Scientist: What is the target?

Colleague: It is a MoaF-like domain-containing protein from an Acidobacteriota bacterium, possibly just one domain of it. The binder is a nanobody.

Scientist: Here is the target sequence: MNSVQEAQRMNPLSGKTIRWRFVDDPIGGSYEHSFNEDGSVTWRITEGQYKGATATEKSYAGVKVNDRTWAVSYLGAAGHTLTVVLNLDDGRAVGFASNDKSWYALSGTFEVFN

And the starting nanobody: QVQLQESGGGLVQPGGSLRLSCAASGTIPDDNSLGWYRQAPGKERELVASIVYLVGAVYAESVEGRFTISRDNVKNTLYLQMNSLKPEDTAMYYCRDDTTGSWGQGTQVTVSS

This is the structural model for those sequences.
Amino acid sequence: MNSVQEAQRMNPLSGKTIRWRFVDDPIGGSYEHSFNEDGSVTWRITEGQYKGATATEKSYAGVKVNDRTWAVSYLGAAGHTLTVVLNLDDGRAVGFASNDKSWYALSGTFEVFN
Amino acid sequence: QVQLQESGGGLVQPGGSLRLSCAASGTIPDDNSLGWYRQAPGKERELVASIVYLVGAVYAESVEGRFTISRDNVKNTLYLQMNSLKPEDTAMYYCRDDTTGSWGQGTQVTVSS
């Protein structure tokens, strides 16, 4: 078993699509993220002035903090990092988006699709 | 007021490549979002790609994987590398500072056999 396959088995996000909406995102962002089984992540902006815009990032890390809390992070090709913690009990998503110049705290809700 | 000027448009065959440039007349703040838009005859102006503050590069679904946006902050220039061009990519292409709302004058891209 290779390291990619083992990481995906420990990762609760693999094969899932997650929609999240952040109230304090500077672009008013609502996003869909598909966490692909090959370890890549494809995302699409679903609302606002950039609606329909999409990108695929080469890799992400998903961690099961506990049965009711997941964390996910990825570094995009443009040098930004997104890290989000998902509370499955109340549907809250919290996180940070940052690059080499500044950072942004995010808070909102999420929904899991399979 | 910073002015934006596009260049690099032209006539190209399907499958070809072009690189568009957008030169700014002065310094644009690093955290401004900058983008490329296009307008085909008879259609509304649409997003092609943007470098979005804190998000990174985003692309319209129709160009993702074929076009690449980039920015050179030293030269105050925004680029759009356009590969695998299709007739449907024929349009006037505009550079925009999404943060200020400023537009360039446009450069024509024509993809025709």

Where do they meet?

Colleague: Mostly through the binder's CDR2, which lies against target strands bearing Trp43, Thr54 and Tyr104 and loops bearing Ile27, Tyr50 and Ser102. Numbering is sequential along each chain, with no antibody scheme. Every structure here, and every gain, loss or tie, is computed rather than measured. Each variant is compared with the template, meaning the best design so far.

Scientist: The binder's Val55, in CDR2, rests against the target's Trp43. With V55I, would the predicted complex be more or less stable?

Colleague: About equally stable. Isoleucine keeps Trp43 and also reaches the target's Ile27 and Tyr31, but the added contact brings no clear benefit.

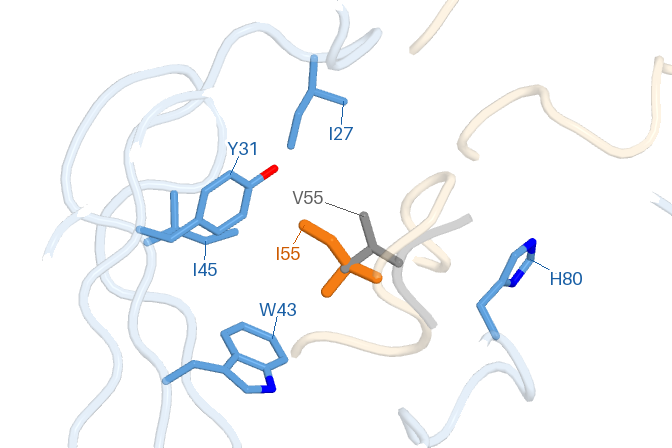
V55I is shown with the old side chain gray, the new one orange, and target residues, including Ile27, Tyr31 and Trp43, blue. Only one of the repeated predictions is pictured each time, with dashes for its possible hydrogen bonds; the text follows the consensus of the predictions, so the two can differ.

Scientist: The binder's Tyr59, also in CDR2, makes a backbone-to-backbone hydrogen bond with the target's Thr54. What happens to predicted affinity with Y59F?

Colleague: It holds steady. The model cannot place this variant reliably, so its contacts give no explanation.

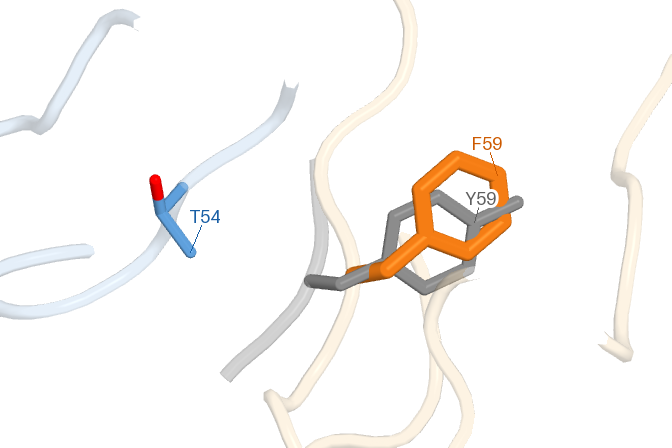
Y59F is shown with the target's Thr54.

Scientist: Val52 in CDR2 touches the target's Ile27 and Tyr50. Following V52I, how does modelled binding compare with the template's?

Colleague: It is far better, and this variant becomes the template. Isoleucine touches the same residues, while the binder's Leu47 loses contact with Tyr50. The extra carbon probably fills the hydrophobic space between Ile27 and Tyr50 more snugly.

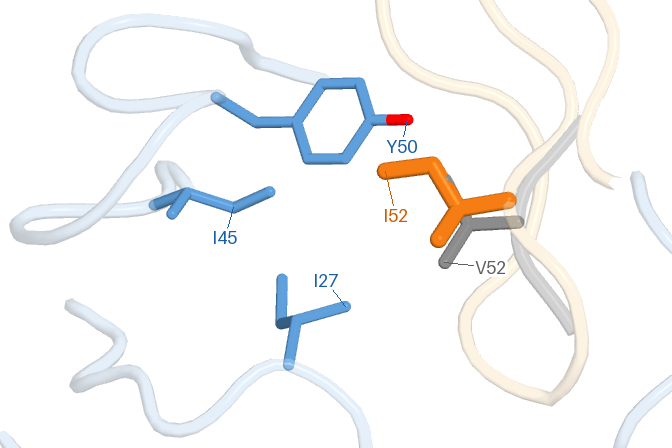
V52I is shown with the target's Ile27, Ile45 and Tyr50.

Scientist: Next door, the binder's Tyr53 now just grazes the target's Pro26. Can Y53H out-bind the template in the predictions?

Colleague: No, it ties. Histidine grazes Pro26 too, so either ring seems acceptable in this pose.

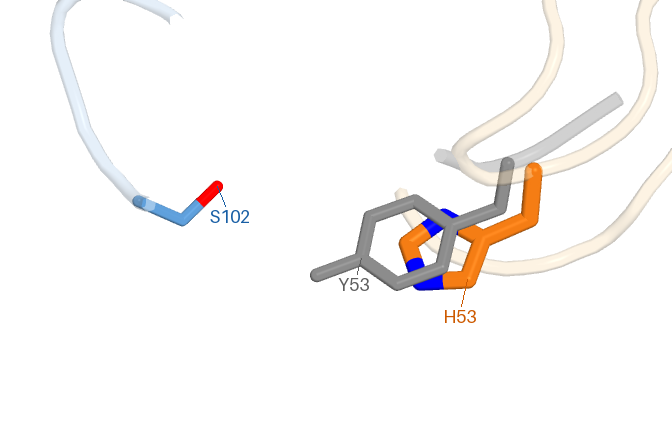
Y53H is shown with the target's Ser102.

Scientist: With Ile52 in place, the binder's Val55 contacts the target's Ile27 and Trp43. Does V55I tighten or loosen this modelled complex?

Colleague: Neither. Isoleucine retains Trp43 but loses Ile27. In both backgrounds, valine appears to supply enough hydrophobic bulk.

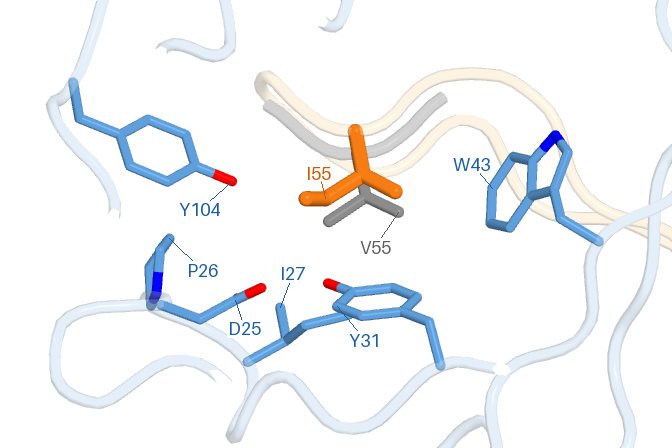
V55I is shown with target residues including Ile27, Tyr31 and Trp43.

Scientist: Asp98 in CDR3 hydrogen-bonds to the target's Tyr50. Does D98Q improve predicted recognition?

Colleague: No, recognition is about the same. Glutamine lies against Gln49 and Tyr50, with a backbone hydrogen bond to Gln49. The binder's Ser33 takes over bonding to Tyr50 and its Tyr37 bonds to Gln49's backbone, but its Leu54, Val55 and Glu64 lose contacts. The gains and losses may cancel.

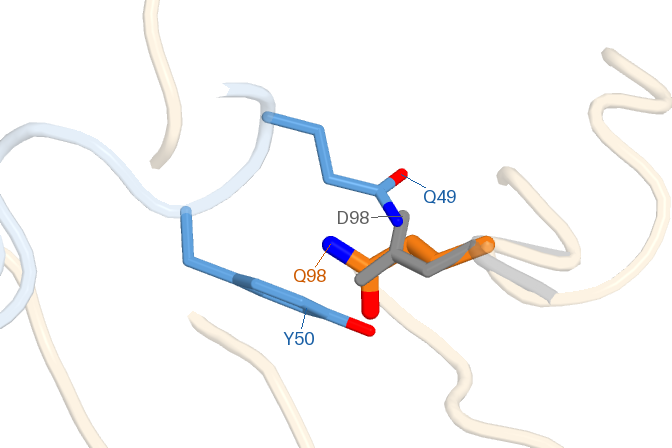
D98Q is shown with the target's Gln49 and Tyr50, the old binder laid onto the new pose.

Scientist: The binder's Ser50, in CDR2, brushes the target's Tyr50. Would S50E make the modelled complex more or less stable?

Colleague: Much less stable. Glutamate presses against Tyr50 and the binder moves. Despite new contacts from its Ser33 and Ile52, it loses the backbone bond to Thr54 and contacts with Pro26 and Ile27. A long, charged side chain probably has too little room here.

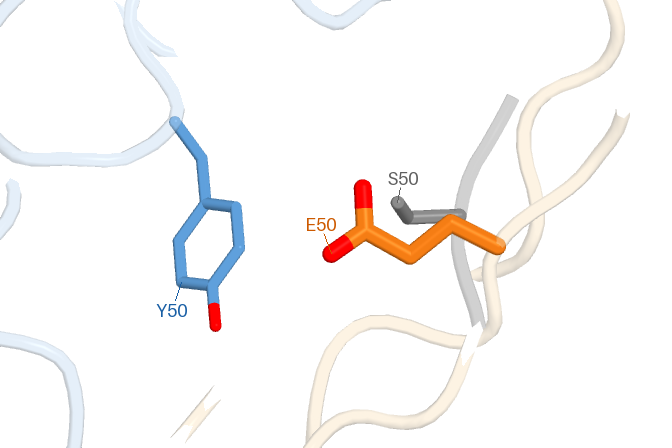
S50E is shown with the target's Tyr50.

Scientist: S50N replaces that lightly touching serine with a neutral amide. What happens to predicted affinity?

Colleague: It falls. Asparagine and the binder's Leu47 both settle against Tyr50, while its Leu54 leaves the target's Pro26. Even uncharged bulk seems unwelcome.

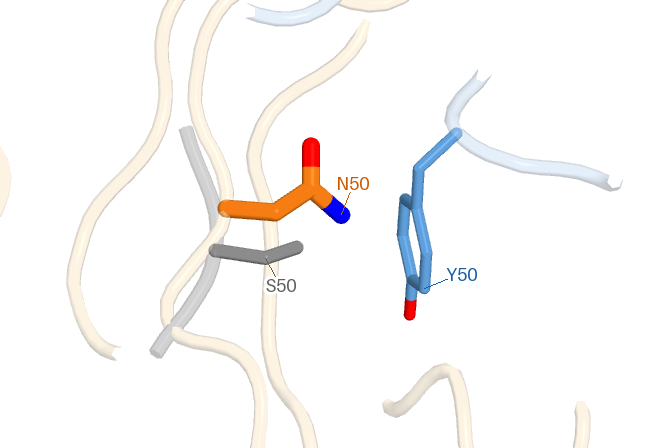
S50N is shown with the target's Tyr50.

Scientist: And following S50Q, a longer amide at that same spot beside Tyr50, how does modelled binding compare?

Colleague: It is worse than the template's. Glutamine meets Tyr50 and the binder repositions, gaining contacts through its Asp30, Ser33 and Ile52 but losing them with the target's Pro26, Ile27 and Tyr104. Crowding is the likely shared problem, with glutamate's charge perhaps adding to it.

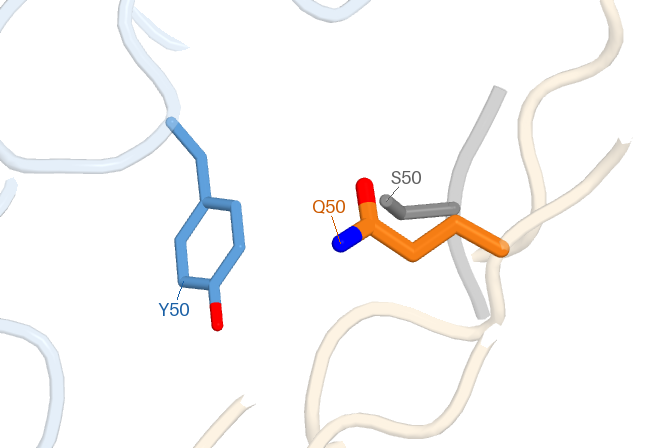
S50Q is shown with the target's Tyr50.

Scientist: Gly56 in CDR2 makes only faint contact with the target's Ala78. Is G56D predicted to out-bind the template?

Colleague: No, it falls far short. No dependable pose emerges, so the cause is uncertain. The loop may need glycine's backbone freedom, or lack space for a charged side chain.

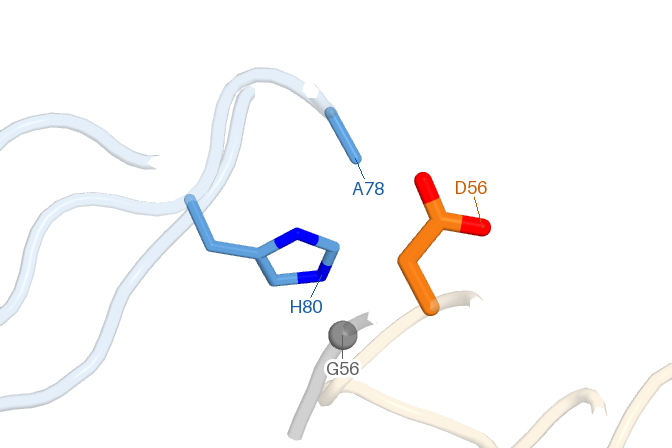
G56D is shown with the target's Ala78 and His80.

Scientist: Asp30 in CDR1 forms a salt bridge with the target's Lys101. In the model, does D30Y tighten or loosen the complex?

Colleague: It loosens it greatly, and the binder's placement becomes uncertain. Tyrosine cannot pair charges with lysine, which is a plausible cause, though its bulk could also matter.

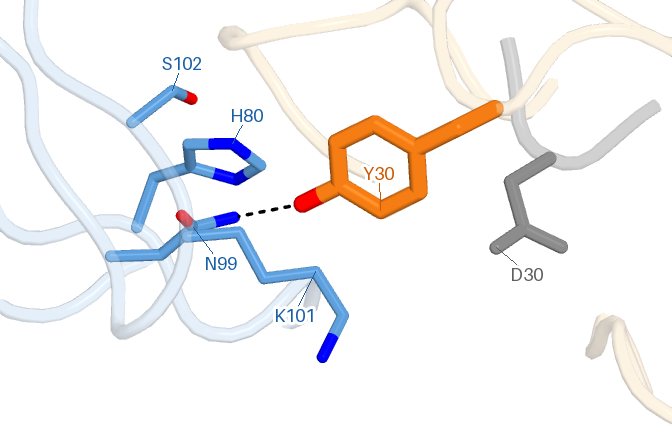
D30Y is shown with the target's His80, Asn99, Lys101 and Ser102.

Scientist: Back to the binder's Tyr59 and its backbone bond with the target's Thr54. Does Y59R improve predicted recognition?

Colleague: No, it is essentially unaffected. Arginine keeps that bond and adds a side-chain bond to Thr54's backbone, while the binder's Val55 and Glu64 shed contacts. Backbone pairing can presumably accommodate quite different side chains.

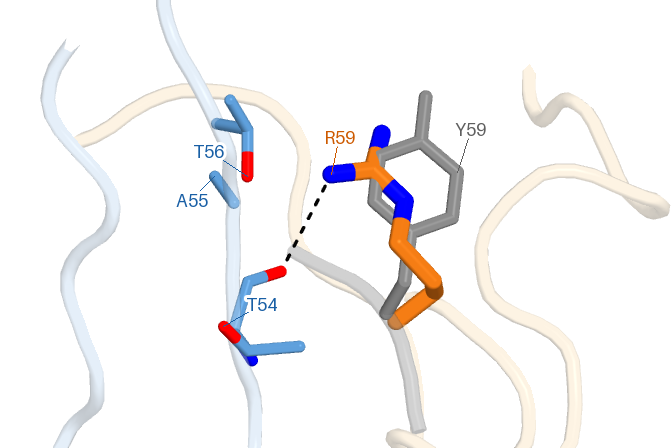
Y59R is shown with the target's Thr54, Ala55 and Thr56.

Scientist: D98I puts a hydrophobic residue where the binder's Asp98 hydrogen-bonds to the target's Tyr50. Would the predicted complex be more or less stable?

Colleague: Far less stable, with no trustworthy pose to inspect. Unlike aspartate or glutamine, isoleucine has no side-chain group for hydrogen bonding, and its branched shape may fit poorly.

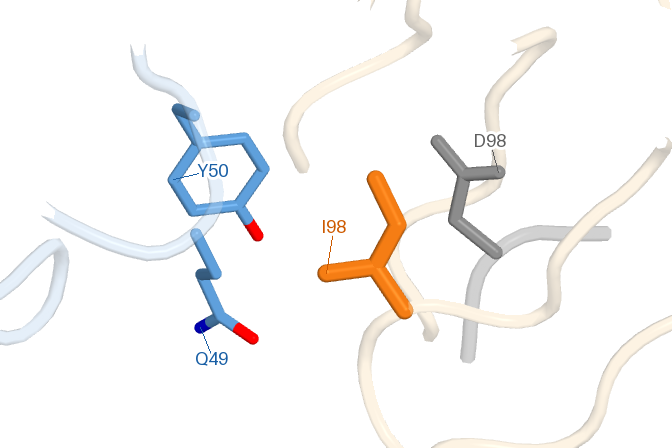
D98I is shown with the target's Gln49 and Tyr50.

Scientist: What happens to predicted affinity with Y59N, again at the binder residue whose backbone pairs with Thr54?

Colleague: It rises, so Asn59 joins Ile52 in the template. The backbone bond persists. The binder's Tyr53 now hydrogen-bonds to the target's Ser102, and its Leu54 trades Pro26 for Ser98 and Asn99, although its Glu64 loses a bond to Thr56. The smaller side chain may let CDR2 settle more favorably.

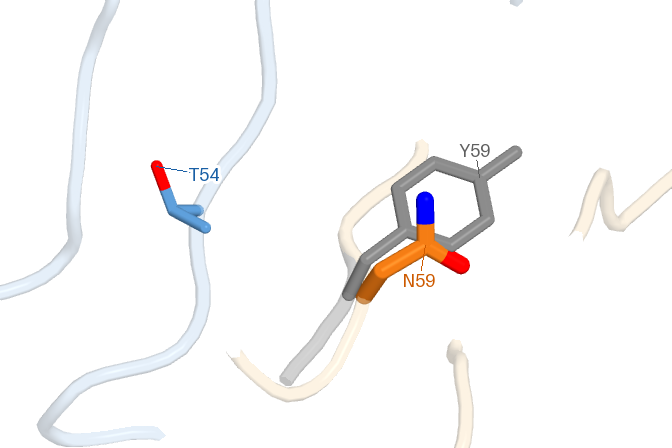
Y59N is shown with the target's Thr54.

Scientist: Given that bond from the binder's Tyr53 to Ser102, how does modelled binding compare following Y53R?

Colleague: It is worse than the template's. Arginine loses the bond and only skims the target's Pro26. The binder's Leu54 slips back from Ser98 and Asn99 to Pro26, and its Ile52 loses Ile27. Since histidine was tolerated earlier, a ring may seat this loop better than a flexible, charged chain.

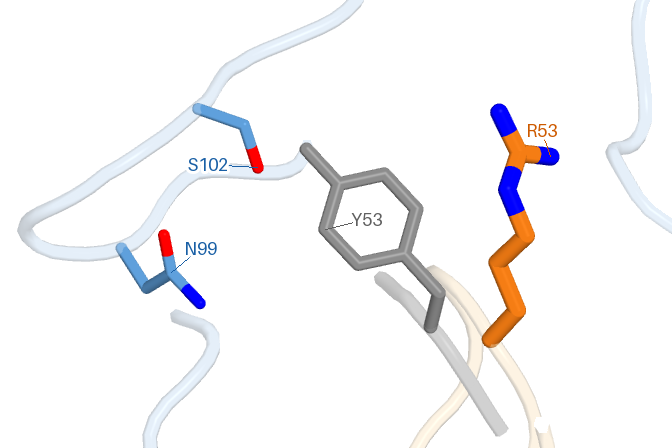
Y53R is shown with the target's Asn99 and Ser102.

Scientist: The binder's Ser50 now sits against the target's Tyr50. Can S50G, which removes the side chain, out-bind the template in the model?

Colleague: No, it falls short. Glycine holds no lasting contact, and the binder's Leu54 returns to Pro26, giving up Ser98, Asn99 and a backbone bond to Tyr104. With larger residues also faring worse, serine seems about the size this space takes.

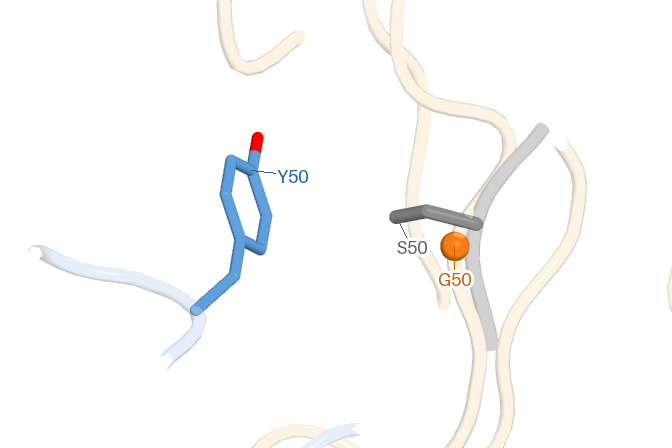
S50G is shown with the target's Tyr50.

Scientist: The binder's Asp98 still hydrogen-bonds to the target's Tyr50. Does D98Y tighten or loosen the modelled complex?

Colleague: It loosens it. The ring lies against Gln49 and Tyr50, and the binder's Ser33 and Tyr37 gain bonds, as with glutamine. But its Leu54 loses the bond to Tyr104, and its Val55 loses Ile27 and Tyr31. Accommodating the ring seems to cost CDR2 some of its hold.

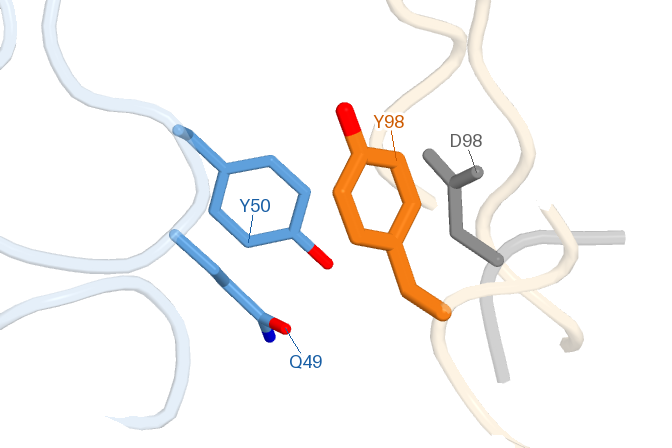
D98Y is shown with the target's Gln49 and Tyr50.

Scientist: Ser33 in CDR1 is only marginally in touch with the target's Tyr50. Does S33N improve predicted recognition?

Colleague: Yes, recognition improves, and the mutation is kept. Asparagine lightly touches both Ile27 and Tyr50. It may fill a small gap, though such faint contacts do not really explain the gain.

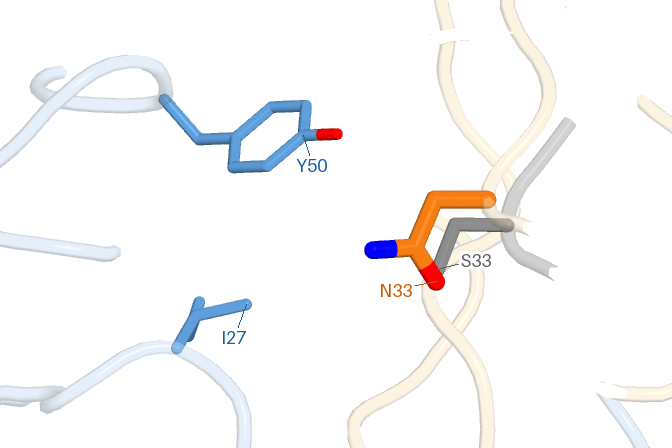
S33N is shown with the target's Ile27 and Tyr50.

Scientist: Which design is best overall?

Colleague: The one combining V52I, Y59N and S33N. Its interface is confidently modelled, and it is predicted to bind far better than the starting nanobody.

Its sequence is: QVQLQESGGGLVQPGGSLRLSCAASGTIPDDNNLGWYRQAPGKERELVASIIYLVGAVNAESVEGRFTISRDNVKNTLYLQMNSLKPEDTAMYYCRDDTTGSWGQGTQVTVSS

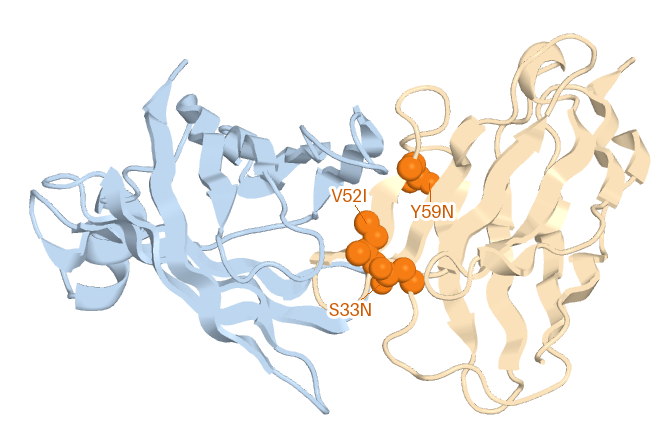
The whole final complex has the target in pale blue, the binder in pale orange, and side chains differing from the start as orange spheres.

Scientist: So what does this target want from a binder?

Colleague: The predictions favor a closely fitted CDR2 with a hydrophobic core. The binder's Ile52 sits against the target's Ile27 and Tyr50, its Leu54 against Tyr104 and the stretch from Ser98 to Ser102, and its Val55 and Val58 against Trp43. Backbone hydrogen bonds tie binder positions 54, 55 and 59 to Tyr104, His80 and Thr54, respectively, with asparagine the preferred side chain at 59.

Around that core, they favor serine at binder position 50, a ring such as tyrosine at 53, glycine at 56, asparagine at 33, and aspartate or glutamine at 98. Asp30 is worth keeping too, although its salt bridge is not evident in the final model.

They argue against enlarging or removing the side chain at 50, and against arginine at 53, aspartate at 56, tyrosine at 30, and isoleucine or tyrosine at 98. Above all, extra contact with the target's Tyr50 is not predicted to help when CDR2 loses its grip elsewhere.